# Nanobody design against a Pseudomonas transcriptional antiterminator

The target, a transcriptional antiterminator from Pseudomonas: MTYQPLDCGLYDFIEMVCMRHNLLDVEMLDGQRIKARALTTKTSASKEEYLQLESPNLLQEVRLDMISAITVMDEGEGYQRKDFTIGSCAI

The starting nanobody, numbered sequentially along its chain: QVQLQESGGGLVQAGGSLRLSCAVSGISVSNVNSYWYRQAPGKQRELVAIILPNGRTYYADSAKGRFTISRDNTKNTVYLQMDNLKPEDTAVYYCNARRDSDNYWGQGTQVTVSS

This is the structural model for those sequences.
């Protein structure tokens, strides 16, 4: 599938969770759910962007534009679900 | 209460076109991820196209350049325009809508492409 960049506000959110190494519940467009800590982002040679996720025995990457939503699971973070499929930073 | 109903399938000659419709009730198509899947006899169901609430669209490689997913919010309907059809496109086509943990499927519409 052809990569499509995220809206600008979502990049700020991704950067924040990576800086804080938050525990995330990541909902994928295909219905898969991944519970893991945010590590960093990577950009491939073809300019596709990935979020690196860490769990106790697994390091995996998800393409940013295939994310449906993220919920921050860390205690005290409010557990607010961020929907990646709606809105933009400017309407 | 939520219902998805596909229509527009049928028999068409190779090189022809069809437009599939997915009429949705009980939810707004502007608030859900909408998908077209297809399943040919003896094969696994495969994703064809996605349209998101924000208007982003994605296509499987087999559909790219020939198929177009679209949405009409006033008719609460999702479409799949299929052009330059090939016998390999013969399948039952399913509409699928997802929001949060909810996952809704239509009954499917048969598309048959003759050579």
């Amino acid at each position: 599938m052809t990569y499509q960049p995220l809206d600008c506000g979502l990049y700020d959110f991704i950067e924040m969770v990576c800086m804080r190494h938050n525990l995330l519940d990541v909902e994928m467009l295909d219905g898969q759910r991944i519970k893991a800590r945010a590590l960093t982002t990577k950009t491939s040679a073809s300019k596709e962007e990935y979020l690196q996720l860490e769990s106790p025995n697994l390091l995996q990457e998800v393409r940013l534009d295939m994310i449906s939503a993220i919920t921050v699971m860390d205690e005290g973070e409010g557990y607010q679900r961020k929907d990646f499929t709606i809105g933009s930073c400017a309407i | 209460q939520v219902q998805l109903q596909e229509s527009g399938g049928g028999l068409v000659q190779a090189g022809g076109s069809l437009r599939l419709s997915c009429a949705v009730s009980g939810i707004s198509v502007s608030n859900v991820n909408s998908y077209w899947y297809r399943q040919a006899p003896g094969k696994q169901r495969e994703l064809v196209a996605i349209i998101l609430p924000n208007g982003r669209t994605y296509y499987a490689d087999s559909a790219k350049g020939r198929f177009t997913i679209s949405r009409d919010n006033t008719k609460n309907t999702v479409y799949l325009q299929m052009d330059n059809l090939k016998p390999e496109d013969t399948a039952v086509y399913y509409c699928n809508a997802r929001r949060d943990s909810d996952n809704y499927w239509g009954q499917g519409t048969q598309v048959t492409v003759s050579s």

Every structure and every effect on binding described here is a computational prediction, not a measurement.

## Mutant 1: Y58->M + Y59->D + R98->K

Swapping in Y58->M + Y59->D + R98->K is predicted to leave the nanobody a weaker binder. In the starting design, Y58 of CDR2 lies against target M1, Q4 and D65 and hydrogen bonds to both the side chain and backbone of D65. Its neighbor Y59 only grazes target M1, while R98 of CDR3 hydrogen bonds to the backbone of target L29 and D30.

The mutant cannot be placed reliably on the target. Methionine lacks tyrosine's ring and hydroxyl, aspartate adds a negative charge, and lysine offers fewer hydrogen bond donors than arginine. Any of these could contribute, and the starting design remains the parent sequence.

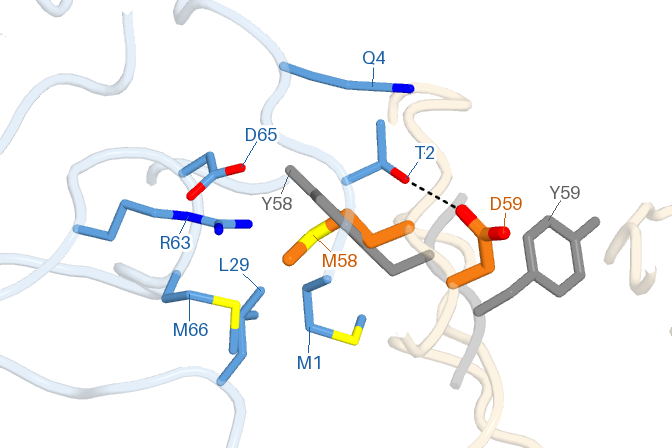
Y58->M and Y59->D beside target M1, Q4 and D65, with old side chains in gray, new ones in orange and target residues in blue. Dashes in these pictures mark polar contacts in a single prediction; the text counts only contacts that most of the models share.

## Mutant 2: R98->P

Our model suggests that R98->P hinders recognition of the target. Proline has no side-chain donor to replace the arginine's hydrogen bonds to the loop at target L29 and D30, and it restricts the CDR3 backbone. No dependable binding mode emerges. With the surrounding residues as they are, proline apparently gains nothing to offset the lost bonds, so the parent sequence stands.

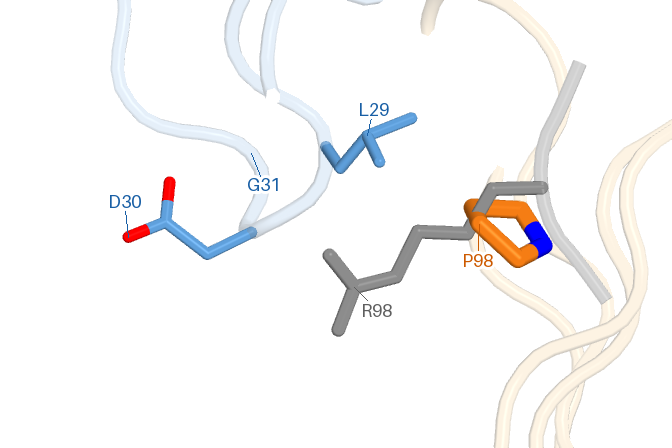
R98->P near target L29, D30 and G31, with the mutant laid onto the parent's pose.

## Mutant 3: Y35->L

Introduce Y35->L and what you get is a predicted decline in binding. Y35, in CDR1, hydrogen bonds to the backbone of target L29. Leucine is shorter and has no hydroxyl, and the mutant's position on the target becomes uncertain. The bond seems useful to the interface as it is currently arranged, and the change is dropped.

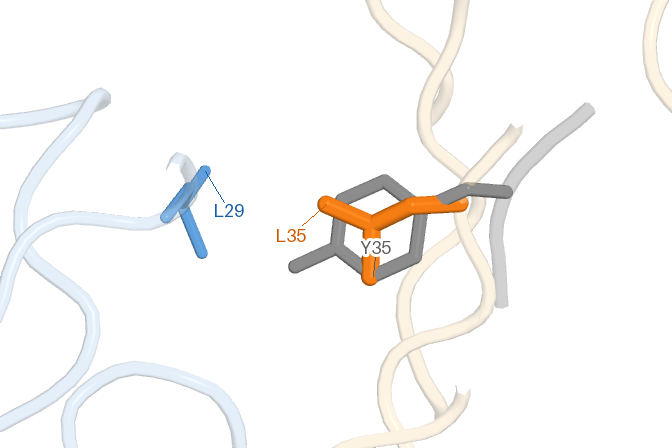
Y35->L beside target L29.

## Mutant 4: R56->A

The R56->A mutant's computed binding underperforms that of the parent sequence. R56 extends from CDR2 to hydrogen bond with the backbone of target F84. Alanine cuts the side chain back to a methyl group, and no clear docking arrangement remains. This position probably needs a long donor to reach the target's backbone, so the arginine stays.

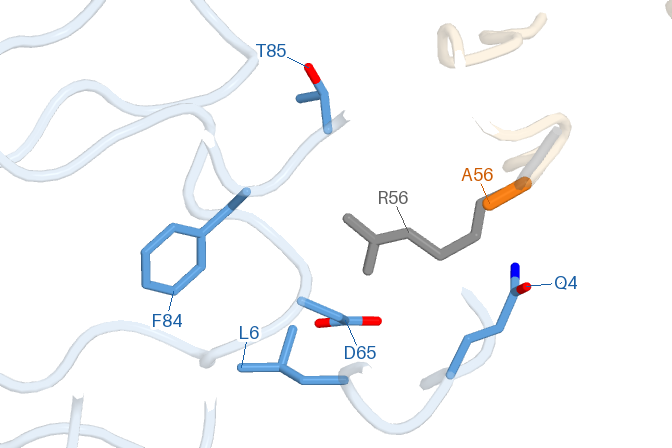
R56->A near target Q4, F84 and T85, with the mutant laid onto the parent's pose.

## Mutant 5: T57->K

Swapping in T57->K is expected to make the nanobody a stronger binder. T57 of CDR2 hydrogen bonds to target Q4 through its own backbone, and K57 does the same. A bond made by the main chain can survive a very different side chain, which may be why lysine is tolerated, but the contacts do not explain the gain. This mutant becomes the parent sequence.

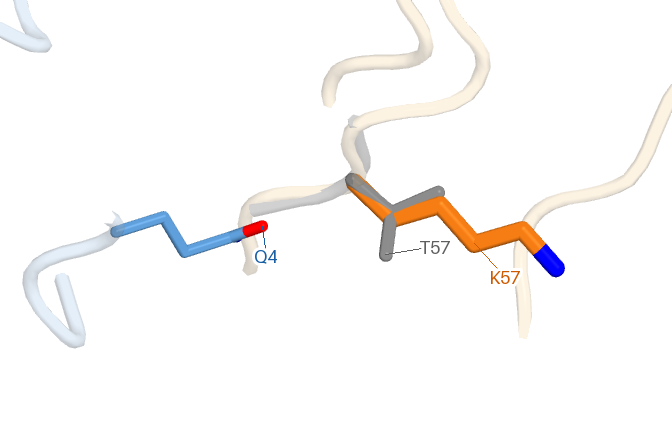
T57->K beside target Q4.

## Mutant 6: Y35->I

Our model suggests that Y35->I greatly hinders recognition of the target. Like leucine, isoleucine cannot make the tyrosine's hydrogen bond to the backbone of target L29, and again the complex has no well-defined arrangement. An aliphatic side chain here, with no accompanying change, appears unable to make up for that bond. The parent sequence is retained.

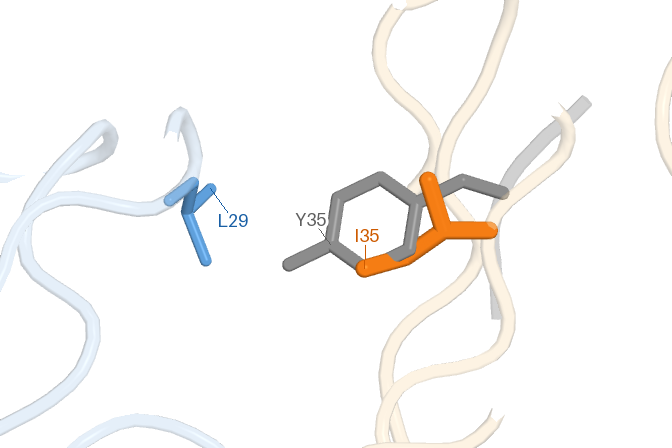
Y35->I beside target L29.

## Mutant 7: P53->R

Introduce P53->R and the forecast is a steep decline in binding. P53 of CDR2 rests against T85, in a loop near the target's C terminus. Arginine replaces a compact, rigid ring with a long, charged chain, and the mutant finds no reliable fit. The proline may both shape CDR2 and suit a space too tight for bulk. It is kept.

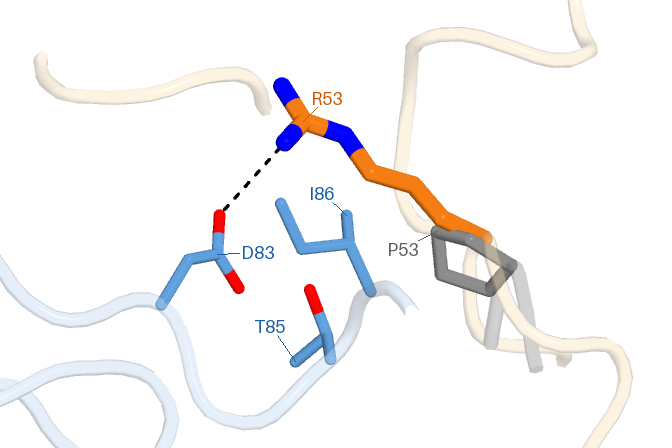
P53->R near target D83, T85 and I86.

## Mutant 8: Y35->F + Y58->H + D100->W

The Y35->F + Y58->H + D100->W mutant's predicted binding falls far short of the parent sequence's. Phenylalanine removes the hydroxyl with which Y35 bonds to target L29. Histidine shortens the ring system that Y58 presents to target M1, Q4 and D65. Tryptophan removes the charge behind the salt bridge from D100, in CDR3, to target R81.

With polar contacts disturbed in all three CDRs, the model settles on no trustworthy complex. The loss cannot be assigned to one change, and none is carried forward.

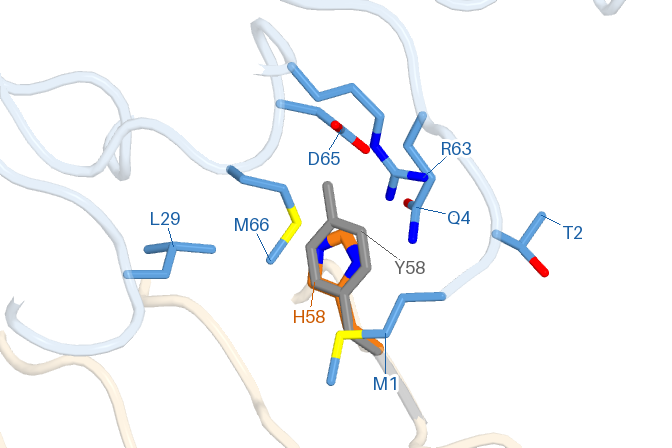
Y58->H near target M1, Q4 and D65, with the mutant laid onto the parent's pose.

## Mutant 9: Y35->I + R56->K + R98->P

Swapping in Y35->I + R56->K + R98->P is predicted to leave the nanobody a far stronger binder. In the parent sequence, Y35 and R98 hydrogen bond to the backbone of target L29 and D30, respectively. Now I35 and P98 both nestle against target D30. Binder R56 touches target Q4 and bonds to the backbone of F84, whereas K56 bonds to the backbone of target P5.

Unchanged binder residues gain contacts too: N33 hydrogen bonds to the backbone of target L29, and I50 and Y58 close in on that leucine.

Y35->I and R98->P are each unfavorable when tried singly, so context matters. Plausibly, shrinking both long side chains lets the target's L29–D30 loop sit more snugly, with N33 taking over the backbone bond. R56->K is not tested alone, however, and the credit belongs to the combination. All three changes enter the parent sequence alongside K57.

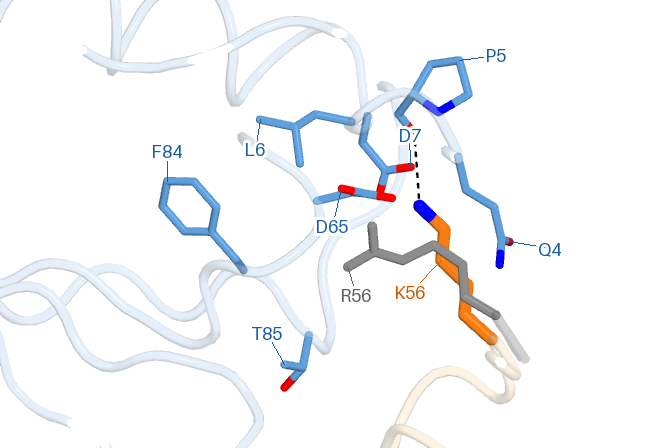
R56->K near target Q4, P5, D7 and F84.

## Mutant 10: P53->W

Our model suggests that P53->W severely hinders recognition of the target. The proline's contact with target T85 gives way to an uncertain binding mode. Tryptophan and arginine differ greatly in chemistry, but both are large and both release proline's backbone constraint. Their shared outcome points to size or loop shape more than to charge. The parent sequence is unchanged.

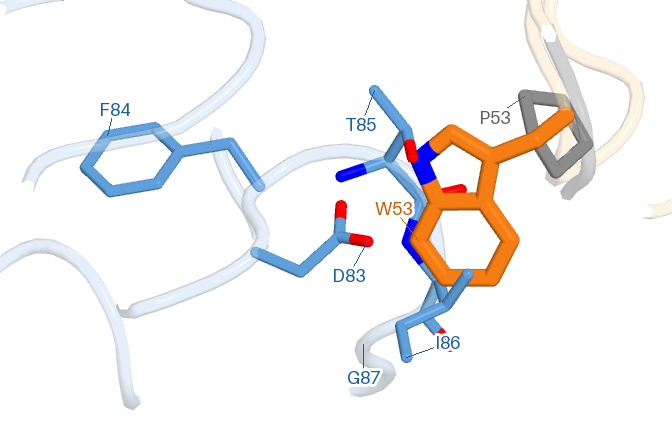
P53->W near target F84, T85 and I86, with the mutant laid onto the parent's pose.

## Mutant 11: V32->Y

Introduce V32->Y and what you get is a computed improvement in binding. Neither valine nor tyrosine at this CDR1 position makes lasting contact with the target. The differences appear in CDR3, where the backbone of D100 gains a hydrogen bond to target E27. Two like-charge pairs also draw close, binder D100 with target E27 and binder R99 with target R81, and these would ordinarily be unfavorable.

The larger ring may act indirectly by repositioning CDR3, although such mixed contacts do not fully account for the gain. Y32 joins the parent sequence.

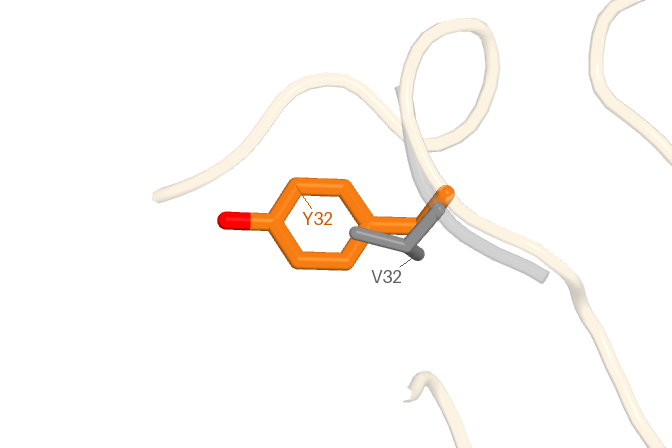
V32->Y, with no target residue close enough to be drawn.

## Mutant 12: L52->P

The L52->P mutant's modelled binding greatly underperforms that of the parent sequence. L52 of CDR2 touches target L29 and T85, and proline still touches both. There are even new contacts, from binder N33 to target L29 and from binder P98 to target G31.

Elsewhere in CDR2, however, N54 loses contact with target I86, and Y58 loses both its contact with target M1 and its hydrogen bond to D65. A second proline directly before P53 likely distorts the loop, so the cost falls on its neighbors. The leucine stays.

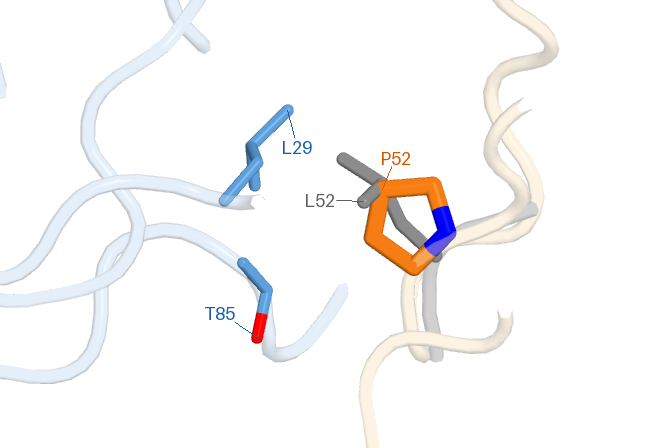
L52->P beside target L29 and T85.

## Mutant 13: N54->D

Swapping in N54->D is expected to leave the nanobody a much weaker binder. N54 of CDR2 hydrogen bonds to the backbone of target T85 through both its main chain and its side chain, and it lies against T85 and I86. The mutant has no well-supported placement.

Aspartate is nearly the same size, but it exchanges an amide that can donate hydrogen bonds for a charged group that only accepts them. That is probably a poor match for this stretch of target backbone, and the change is dropped.

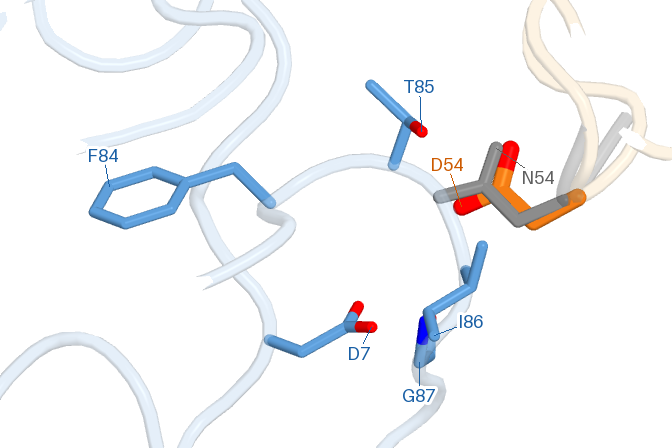
N54->D near target F84, T85 and I86, with the mutant laid onto the parent's pose.

## Mutant 14: I35->T

Our model suggests that I35->T strongly hinders recognition of the target. I35 sits against target D30, whereas the smaller, more polar threonine keeps no consistent contact. Binder P98 also parts from D30, and binder N33 loses its bond to the backbone of target L29. These linked losses support the idea that positions 33, 35 and 98 grip this loop as a unit. The parent sequence keeps I35.

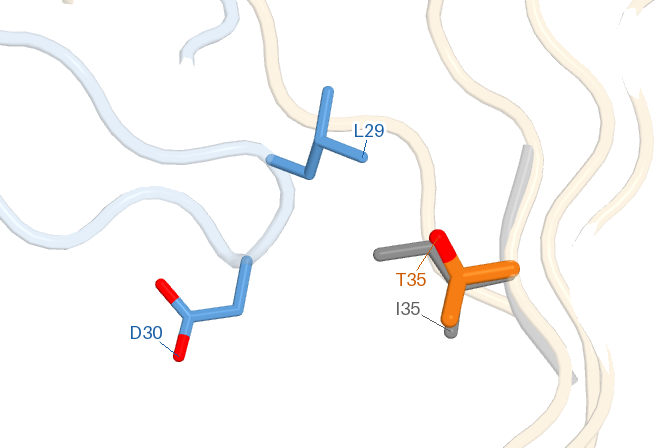
I35->T beside target L29 and D30.

## Mutant 15: I50->V

Introduce I50->V and the predicted result is a sharp decline in binding. I50 of CDR2 spans two hydrophobic target residues, M1 and L29. Valine is only one carbon smaller, yet the mutant cannot be docked with any certainty. The full length of isoleucine may be needed to fill the space between them, so it is retained.

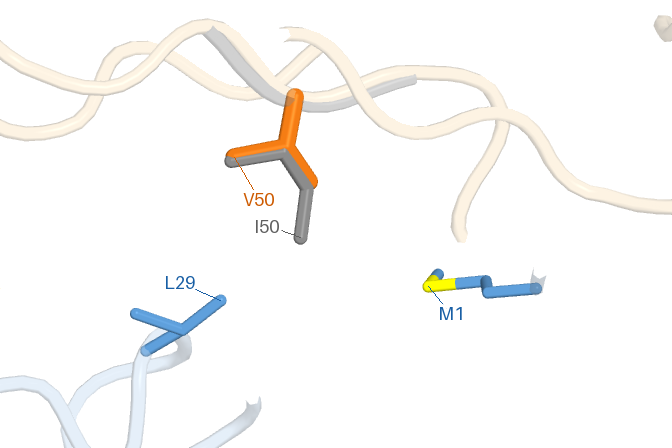
I50->V beside target M1 and L29.

## Mutant 16: Y58->H

The Y58->H mutant's predicted binding underperforms that of the parent sequence. Y58 contacts target M1, Q4, L29, D65 and M66 and hydrogen bonds to D65. Histidine keeps most of these contacts and forms a hydrogen bond to target Q4, but gives up the L29 contact and the bond to D65. Tyrosine's longer reach seems better suited to joining these parts of the target, and the change is not kept.

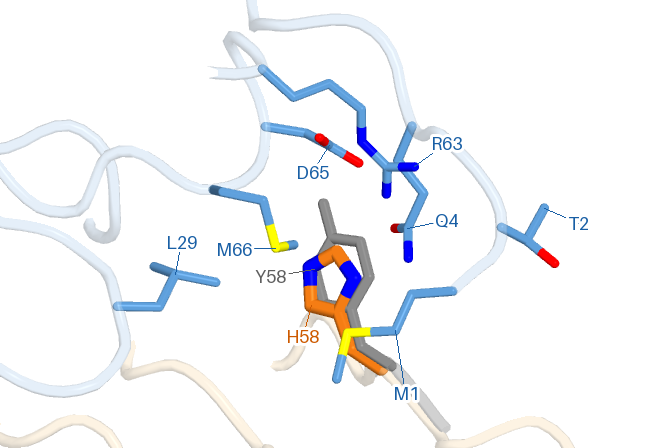
Y58->H among target M1, Q4, L29, D65 and M66.

## The resulting design

The best design is mutant 11, which carries V32->Y + Y35->I + R56->K + T57->K + R98->P. It is predicted to bind far better than the starting nanobody, and its interface is modelled with confidence.

Its sequence is: QVQLQESGGGLVQAGGSLRLSCAVSGISVSNYNSIWYRQAPGKQRELVAIILPNGKKYYADSAKGRFTISRDNTKNTVYLQMDNLKPEDTAVYYCNAPRDSDNYWGQGTQVTVSS

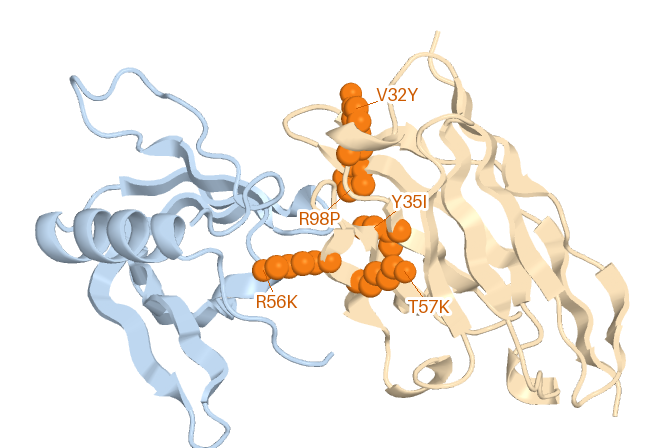
The whole final complex, with the target in pale blue, the binder in pale orange and side chains that differ from the start as orange spheres.

## What this target wants from a binder

The predictions favor an interface carried largely by CDR2. Binder I50 and L52 supply hydrophobic side chains around target L29, with I50 also reaching M1 and L52 reaching T85. A compact proline at binder position 53 and a neutral amide at 54 suit the target's T85–I86 loop. Tyrosine at 58 links the target's N terminus with L29 and the helical D65 and M66.

Position 56 appears to prefer a long, positive donor: in the final complex, K56 bonds to the backbone of target P5 and forms a salt bridge with D7. Lysine at 57 and tyrosine at 32 are also favored, though neither side chain has a direct contact that explains why.

At the target's L29–D30 loop, the predictions favor binder I35 and P98, introduced together with K56, while N33 hydrogen bonds to target L29 and S68. Further contacts, not tested individually, come from framework L47 and K64 at target M1 and T2, and from binder D100, which now forms a salt bridge with target R33.

The predictions disfavor bulk at binder position 53, proline at 52, negative charge at 54, and smaller side chains in place of I35, I50, K56 or Y58. They also caution against judging neighboring changes only one at a time, since two that are unfavorable alone form part of the one large predicted gain.